# Designing a minibinder for dTTP/UTP pyrophosphatase

The target is dTTP/UTP pyrophosphatase from Proteinivoraceae.

Target sequence: MLILASKSPRRKELLKLIGVDFTVEASNVNEQGILATTSSELAIKLATLKGIEVSRKNPHPVLAADTVVEIHGEFLGKPQDEKQAIEMLKKLSGRSHNVVTGVVICQRGKILDSFSELTKVYFKELTDQEINWYIKTKDPFDKAGGYGIQTQGGIFVEKIEGCYFNVVGLPFSKTANSLRKLGLYKLEVN

Starting binder sequence: SKEKIIEDIESLLRDIAIETEIIVDLAVNNPGDKKADEQIEMLSEDVKDAAKDVEEKIKELLQ

Predicted starting complex, target first:
Amino acid sequence: MLILASKSPRRKELLKLIGVDFTVEASNVNEQGILATTSSELAIKLATLKGIEVSRKNPHPVLAADTVVEIHGEFLGKPQDEKQAIEMLKKLSGRSHNVVTGVVICQRGKILDSFSELTKVYFKELTDQEINWYIKTKDPFDKAGGYGIQTQGGIFVEKIEGCYFNVVGLPFSKTANSLRKLGLYKLEVN
Amino acid sequence: SKEKIIEDIESLLRDIAIETEIIVDLAVNNPGDKKADEQIEMLSEDVKDAAKDVEEKIKELLQ
Repeated sequence: MLILASKSPRRKELLKLIGVDFTVEASNVNEQGILATTSSELAIKLATLKGIEVSRKNPHPVLAADTVVEIHGEFLGKPQDEKQAIEMLKKLSGRSHNVVTGVVICQRGKILDSFSELTKVYFKELTDQEINWYIKTKDPFDKAGGYGIQTQGGIFVEKIEGCYFNVVGLPFSKTANSLRKLGLYKLEVN
Repeated sequence: SKEKIIEDIESLLRDIAIETEIIVDLAVNNPGDKKADEQIEMLSEDVKDAAKDVEEKIKELLQ
């Protein structure tokens, strides 16, 4: 039985869509000061920390993930308030940015597999009215980069190059392939 | 196959490198933080275990 080390409702829904049997156990880690030169390294480091912490408490395989939004070398986390959310959306407006999800699968403190996926996302020019409207939905505040492609923030996205589900929070193809390789997912009908 | 064993060794070494970087980041940027200290101890055990796995894989490769 796989354990998802995430409270993210998005990752829970994505793993359900893949069709893997799993339970949820949230990590409790201090991520302060974890640094990297690339978004892929950062996403994998953060996923590793979460996954190892949960896997040491449980005998079952653990899947952990972390999503990083990066624009021109700057990493955008979850906005802490409306001012930050506005600033993030203004940075993304009319430009492209990278969304990188790192995934780590581990058991009893051992890493069984790790990988990352990059999707390039293109935003239209945003008006102040659109930004202020979106902030009021409260959608930005639990999402890296201050937006969700799968929610009302999706109207800001002109196109993507890469995996859609990766932008939501979990790359489908790579995750399914990894779980199959590890014997944690089978292609079954019904 | 010897190619699979080499791939396993390379993967373990990458895991050790990542975990070691996390240990350093936690130690440097969180002095005196009890949670960070617990995480460092946890990751250090994982690094030790991974290093033993590398040693075992090398023995397998040399057979």

Every structure and binding effect described here is a computed prediction, not a measurement.

## 1. M42L

On the binder's second helix, M42 rests against target I52, E53 and R56. Does the binder bind better with M42L? No, predicted binding is about the same. Leucine keeps only the R56 contact, while binder E19 picks up target I111, perhaps compensating. We keep only improvements, so the starting sequence remains our working design.

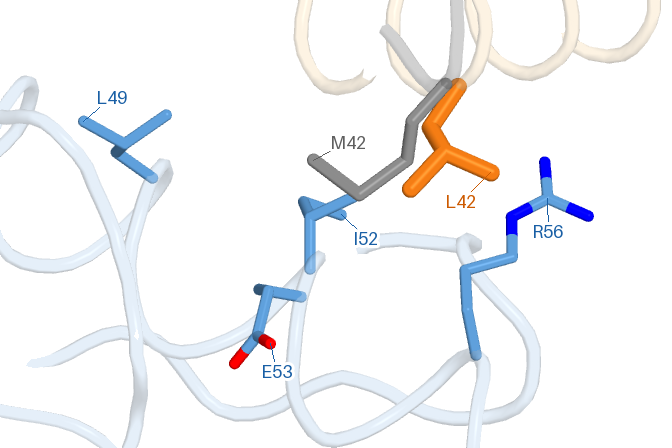
M42L, with the old side chain gray, the new one orange, and target L49, I52, E53 and R56 blue. These views use one predicted model apiece and draw its polar contacts as dashes; the text counts only contacts that most of the models share.

## 2. D49N

Farther along that helix, binder D49 just grazes target R56. Is D49N likely to make the binder stickier? No, likely unchanged. Asparagine finds no lasting contact, and the charge it removes probably contributes little.

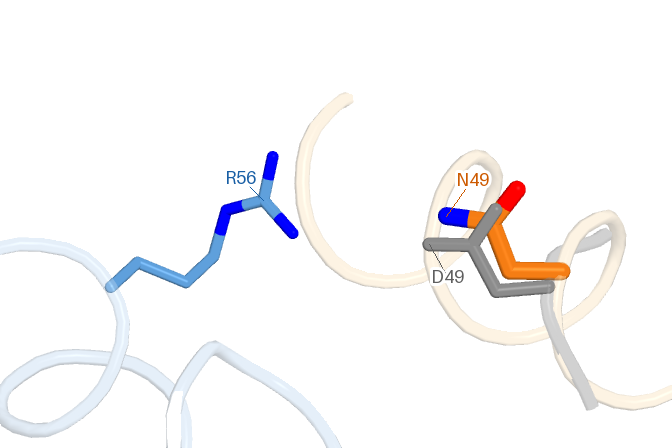
D49N beside target R56.

## 3. D15M

Binder D15, on the first helix, lies against target I111. In what direction, if any, would D15M move binding? Downward, the prediction says. Methionine touches both K110 and I111 of the target, so lost contacts cannot explain it. Perhaps aspartate's negative charge is useful near that lysine.

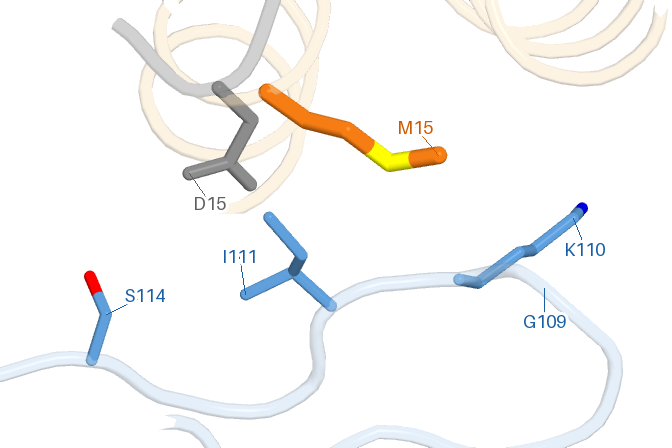
D15M with target G109, K110, I111 and S114.

## 4. E45K

Binder E45, on the second helix, only brushes target R56. Is binding impaired by the charge reversal E45K? No, it is predicted to be preserved. Lysine is just as peripheral, which may be why its charge matters so little.

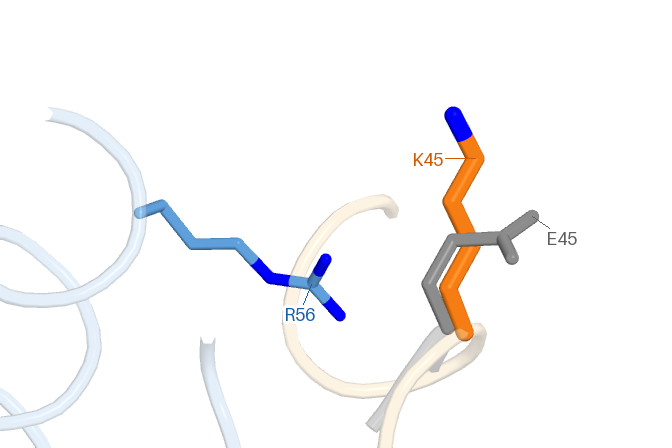
E45K beside target R56.

## 5. K35F

Early in the second helix, binder K35 hydrogen-bonds to the backbone of target N28 and leans on target N28 and N30. Consider K35F. Does it raise, lower or preserve binding? It lowers predicted binding sharply.

The ring touches target N28, V29 and N30 but cannot make that hydrogen bond. Binder Q39 also loses its bond to the target N30 backbone and its contact with target L49, and binder L43 leaves target I52. The bulky ring seems to unsettle neighboring contacts.

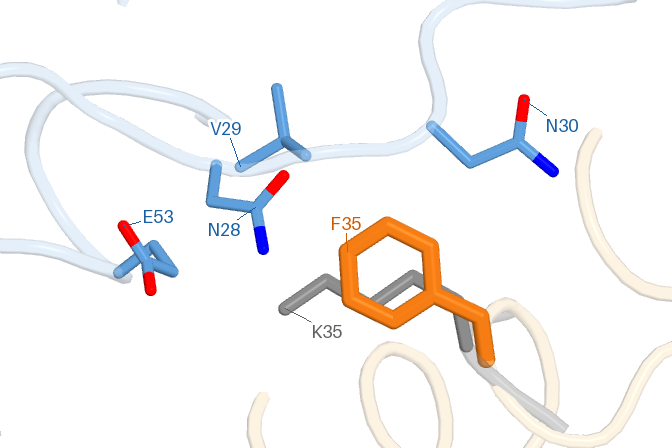
K35F with target N28, V29, N30 and E53.

## 6. M42Q

Return to binder M42, lying across target I52, E53 and R56. True or false: M42Q strengthens binding? False; computed binding is essentially unchanged. Glutamine retains only R56, and binder L43 slips off target I52. With leucine also tolerated, methionine's broader reach looks dispensable.

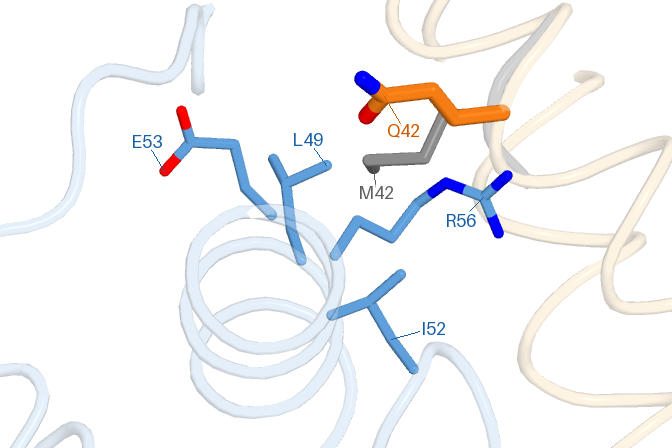
M42Q with target L49, I52, E53 and R56.

## 7. E19D

Binder E19, on the first helix, makes only glancing contact with target T48, I52 and I111. Does the binder bind better with E19D? No, it is predicted to bind far worse. Aspartate, with the same charge but one carbon fewer, skims only T48. Reach may matter, though such faint contacts do not explain so large a loss.

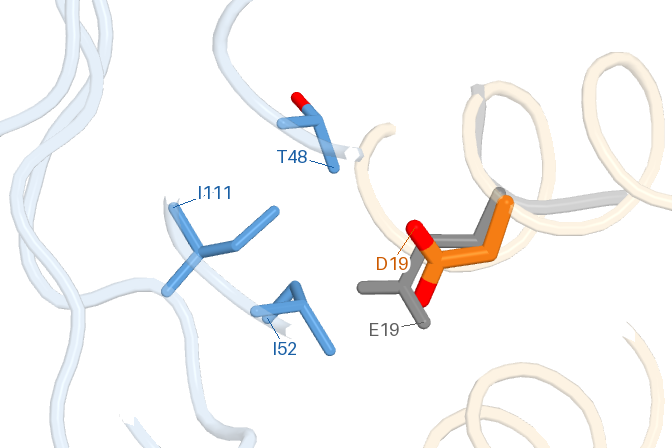
E19D with target T48, I52 and I111.

## 8. Q39M

On the second helix, binder Q39 nestles against target V29, N30 and L49 and hydrogen-bonds to the target N30 backbone. Is Q39M likely to make the binder stickier? No, we expect little change.

Methionine instead meets target L49, I52 and E53, and several other binder contacts shift. New hydrophobic contact plausibly offsets the lost hydrogen bond.

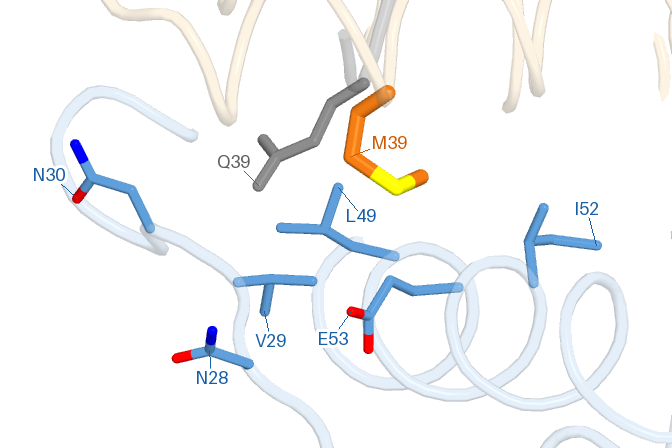
Q39M with target N28, V29, N30, L49, I52 and E53.

## 9. K35Y

Binder K35 still holds the target N28 backbone and touches target N28 and N30. In what direction, if any, would K35Y move binding? Steeply downward, by prediction. Tyrosine touches and hydrogen-bonds to N28 but gives up the backbone bond and the N30 contact. Both aromatic replacements fare badly, suggesting that this site prefers lysine's flexibility, its charge, or both.

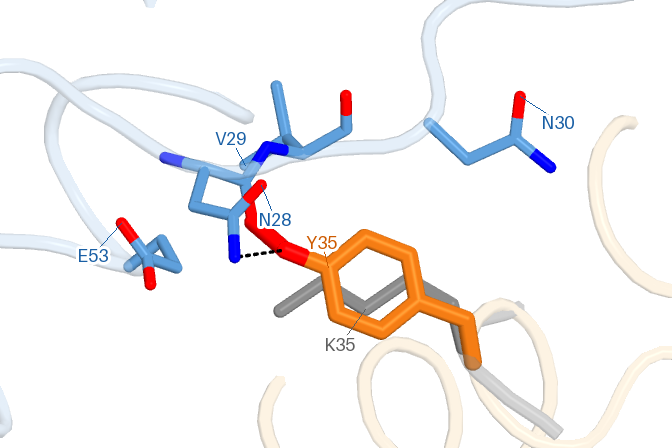
K35Y with target N28, V29, N30 and E53.

## 10. L26E

Late in the first helix, binder L26 sits against target I34. Is binding impaired by L26E? Yes, predicted binding is severely impaired. The variant cannot be placed reliably on the target, so its contacts are unknown. A likely cause is the cost of pulling a charged group out of water to face a hydrophobic side chain.

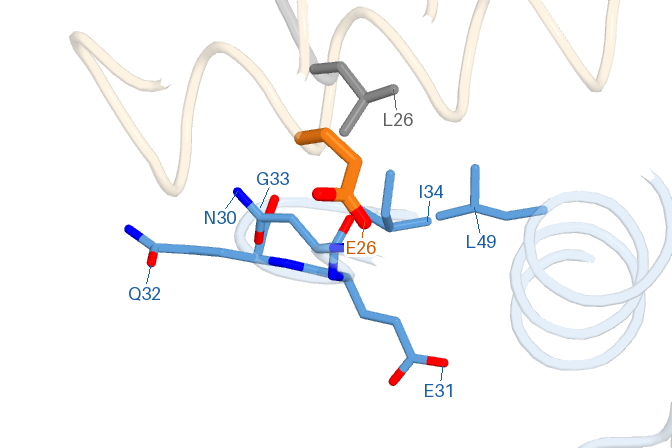
L26E laid onto the working design's pose, with target N30, E31, Q32, G33, I34 and L49.

## 11. A36H

Binder A36, on the second helix, scarcely reaches target N30. Does A36H raise, lower or preserve binding? It preserves modelled binding. Histidine presses on target N30 and hydrogen-bonds to it and to the target Q32 backbone. But the binder's own N30 loses its bonds to those same partners, so the exchange probably cancels out.

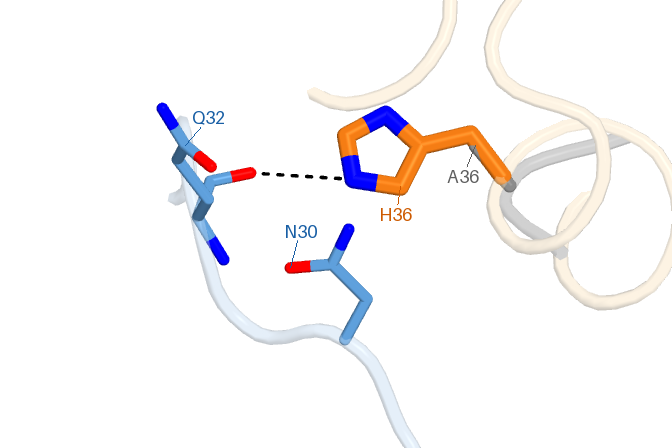
A36H with target N30 and Q32.

## 12. E21S

On the first helix, binder E21 forms a salt bridge with target K45. True or false: E21S strengthens binding? True, predicted binding improves, and the mutation joins the working design.

Serine hydrogen-bonds to the same lysine. Since binder D25 already pairs with that charge, a small neutral partner may serve at less cost than a long, flexible, strongly hydrated glutamate.

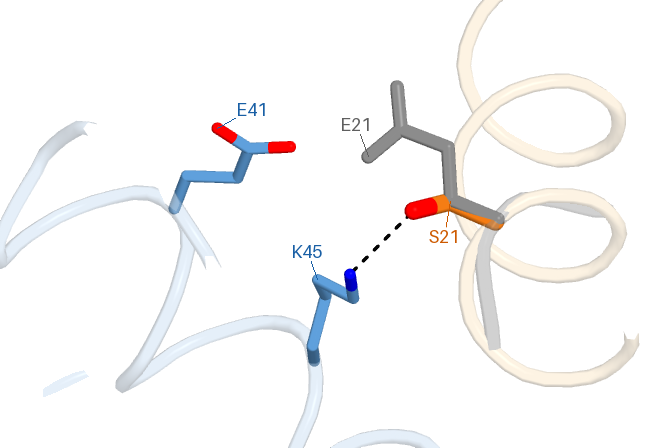
E21S with target E41 and K45.

## 13. D53E

Binder D53, on the second helix, makes a salt bridge with target K110. Does the working design, now carrying S21, bind better with D53E? No, it is predicted to bind about as well. Glutamate keeps the bridge, presumably because the flexible lysine accommodates either length.

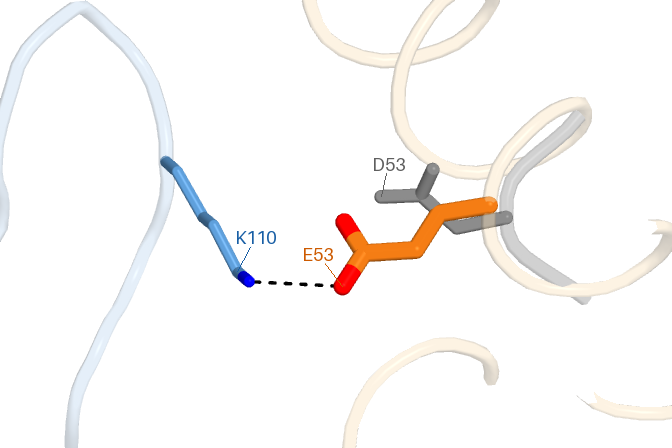
D53E beside target K110.

## 14. N30T

In the loop between the helices, binder N30 hydrogen-bonds to target N30 and the target Q32 backbone. Is N30T likely to make the binder stickier? No, likely unchanged. Threonine loses both bonds and simply rests on Q32. Those bonds may be worth little more than bonds to water.

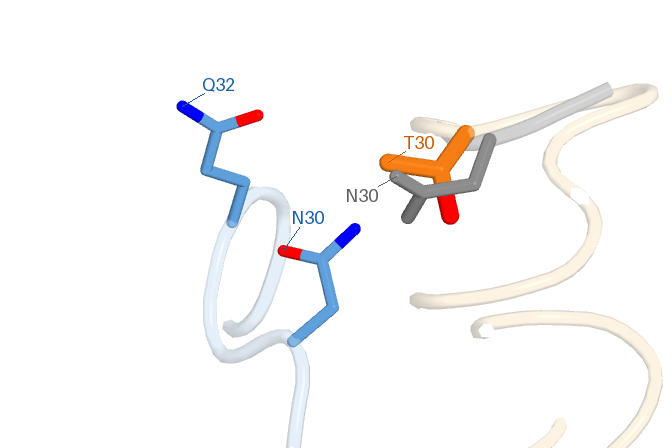
Binder N30T with target N30 and Q32.

## 15. D46S

On the second helix, binder D46 forms a salt bridge with target R56 and touches target G109. In what direction, if any, would D46S move binding? Upward, the prediction says, so this round also updates the working design.

Serine trades the bridge for a hydrogen bond to the target G109 backbone. Binder E19 gains contact with target I111, and binder D49 with target K110. Against that, binder M42 leaves target I52, and binder K35 nears the like charge of target K57. The smaller residue may let the binder settle more favorably overall.

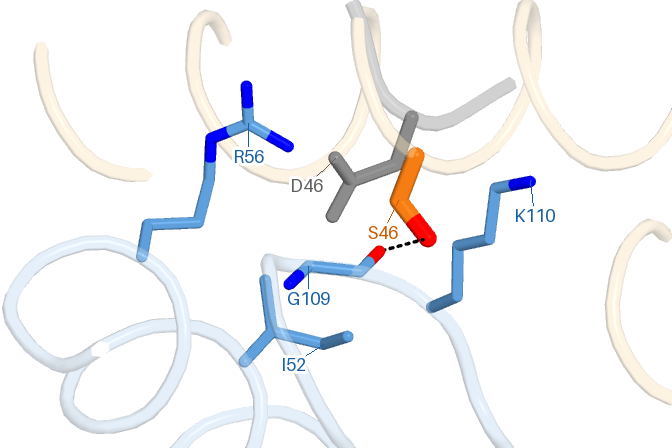
D46S with target I52, R56, G109 and K110.

## What does this target want?

The best design carries E21S and D46S. It is predicted to bind far better than the start, with a confidently modelled interface.

Final binder sequence: SKEKIIEDIESLLRDIAIETSIIVDLAVNNPGDKKADEQIEMLSESVKDAAKDVEEKIKELLQ

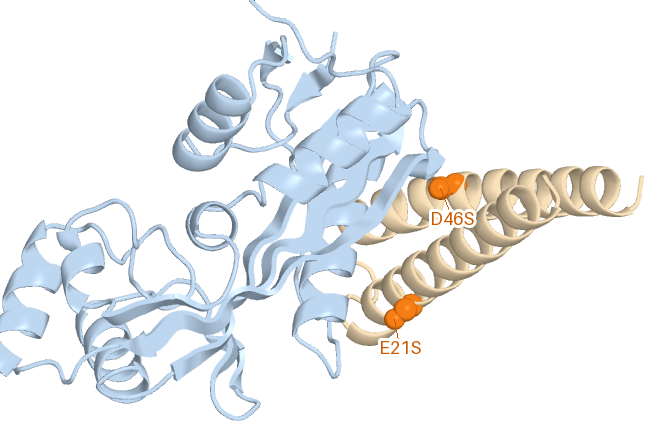
The final complex, with the target pale blue, the binder pale orange, and the E21S and D46S side chains as orange spheres.

On the binder's first helix, the predictions favor hydrophobic L26 against target I34, aspartate over methionine at 15, and full-length glutamate at 19. Binder I18 and I22 cover target K45 and T48, while D25 pairs with target K45, though no mutation tests these three positions. On the second helix, flexible, positive K35 is favored beside target N28.

The predictions also favor small hydrogen-bonding side chains at binder positions 21 and 46, facing target K45 and the target G109 backbone, even at the price of a salt bridge each. Binder positions 30, 36, 39, 42, 45, 49 and 53 tolerate the replacements tried without benefiting.

And what should we avoid? The predictions weigh most heavily against an aromatic ring at binder position 35, a shortened acid at 19, and a negative charge at 26.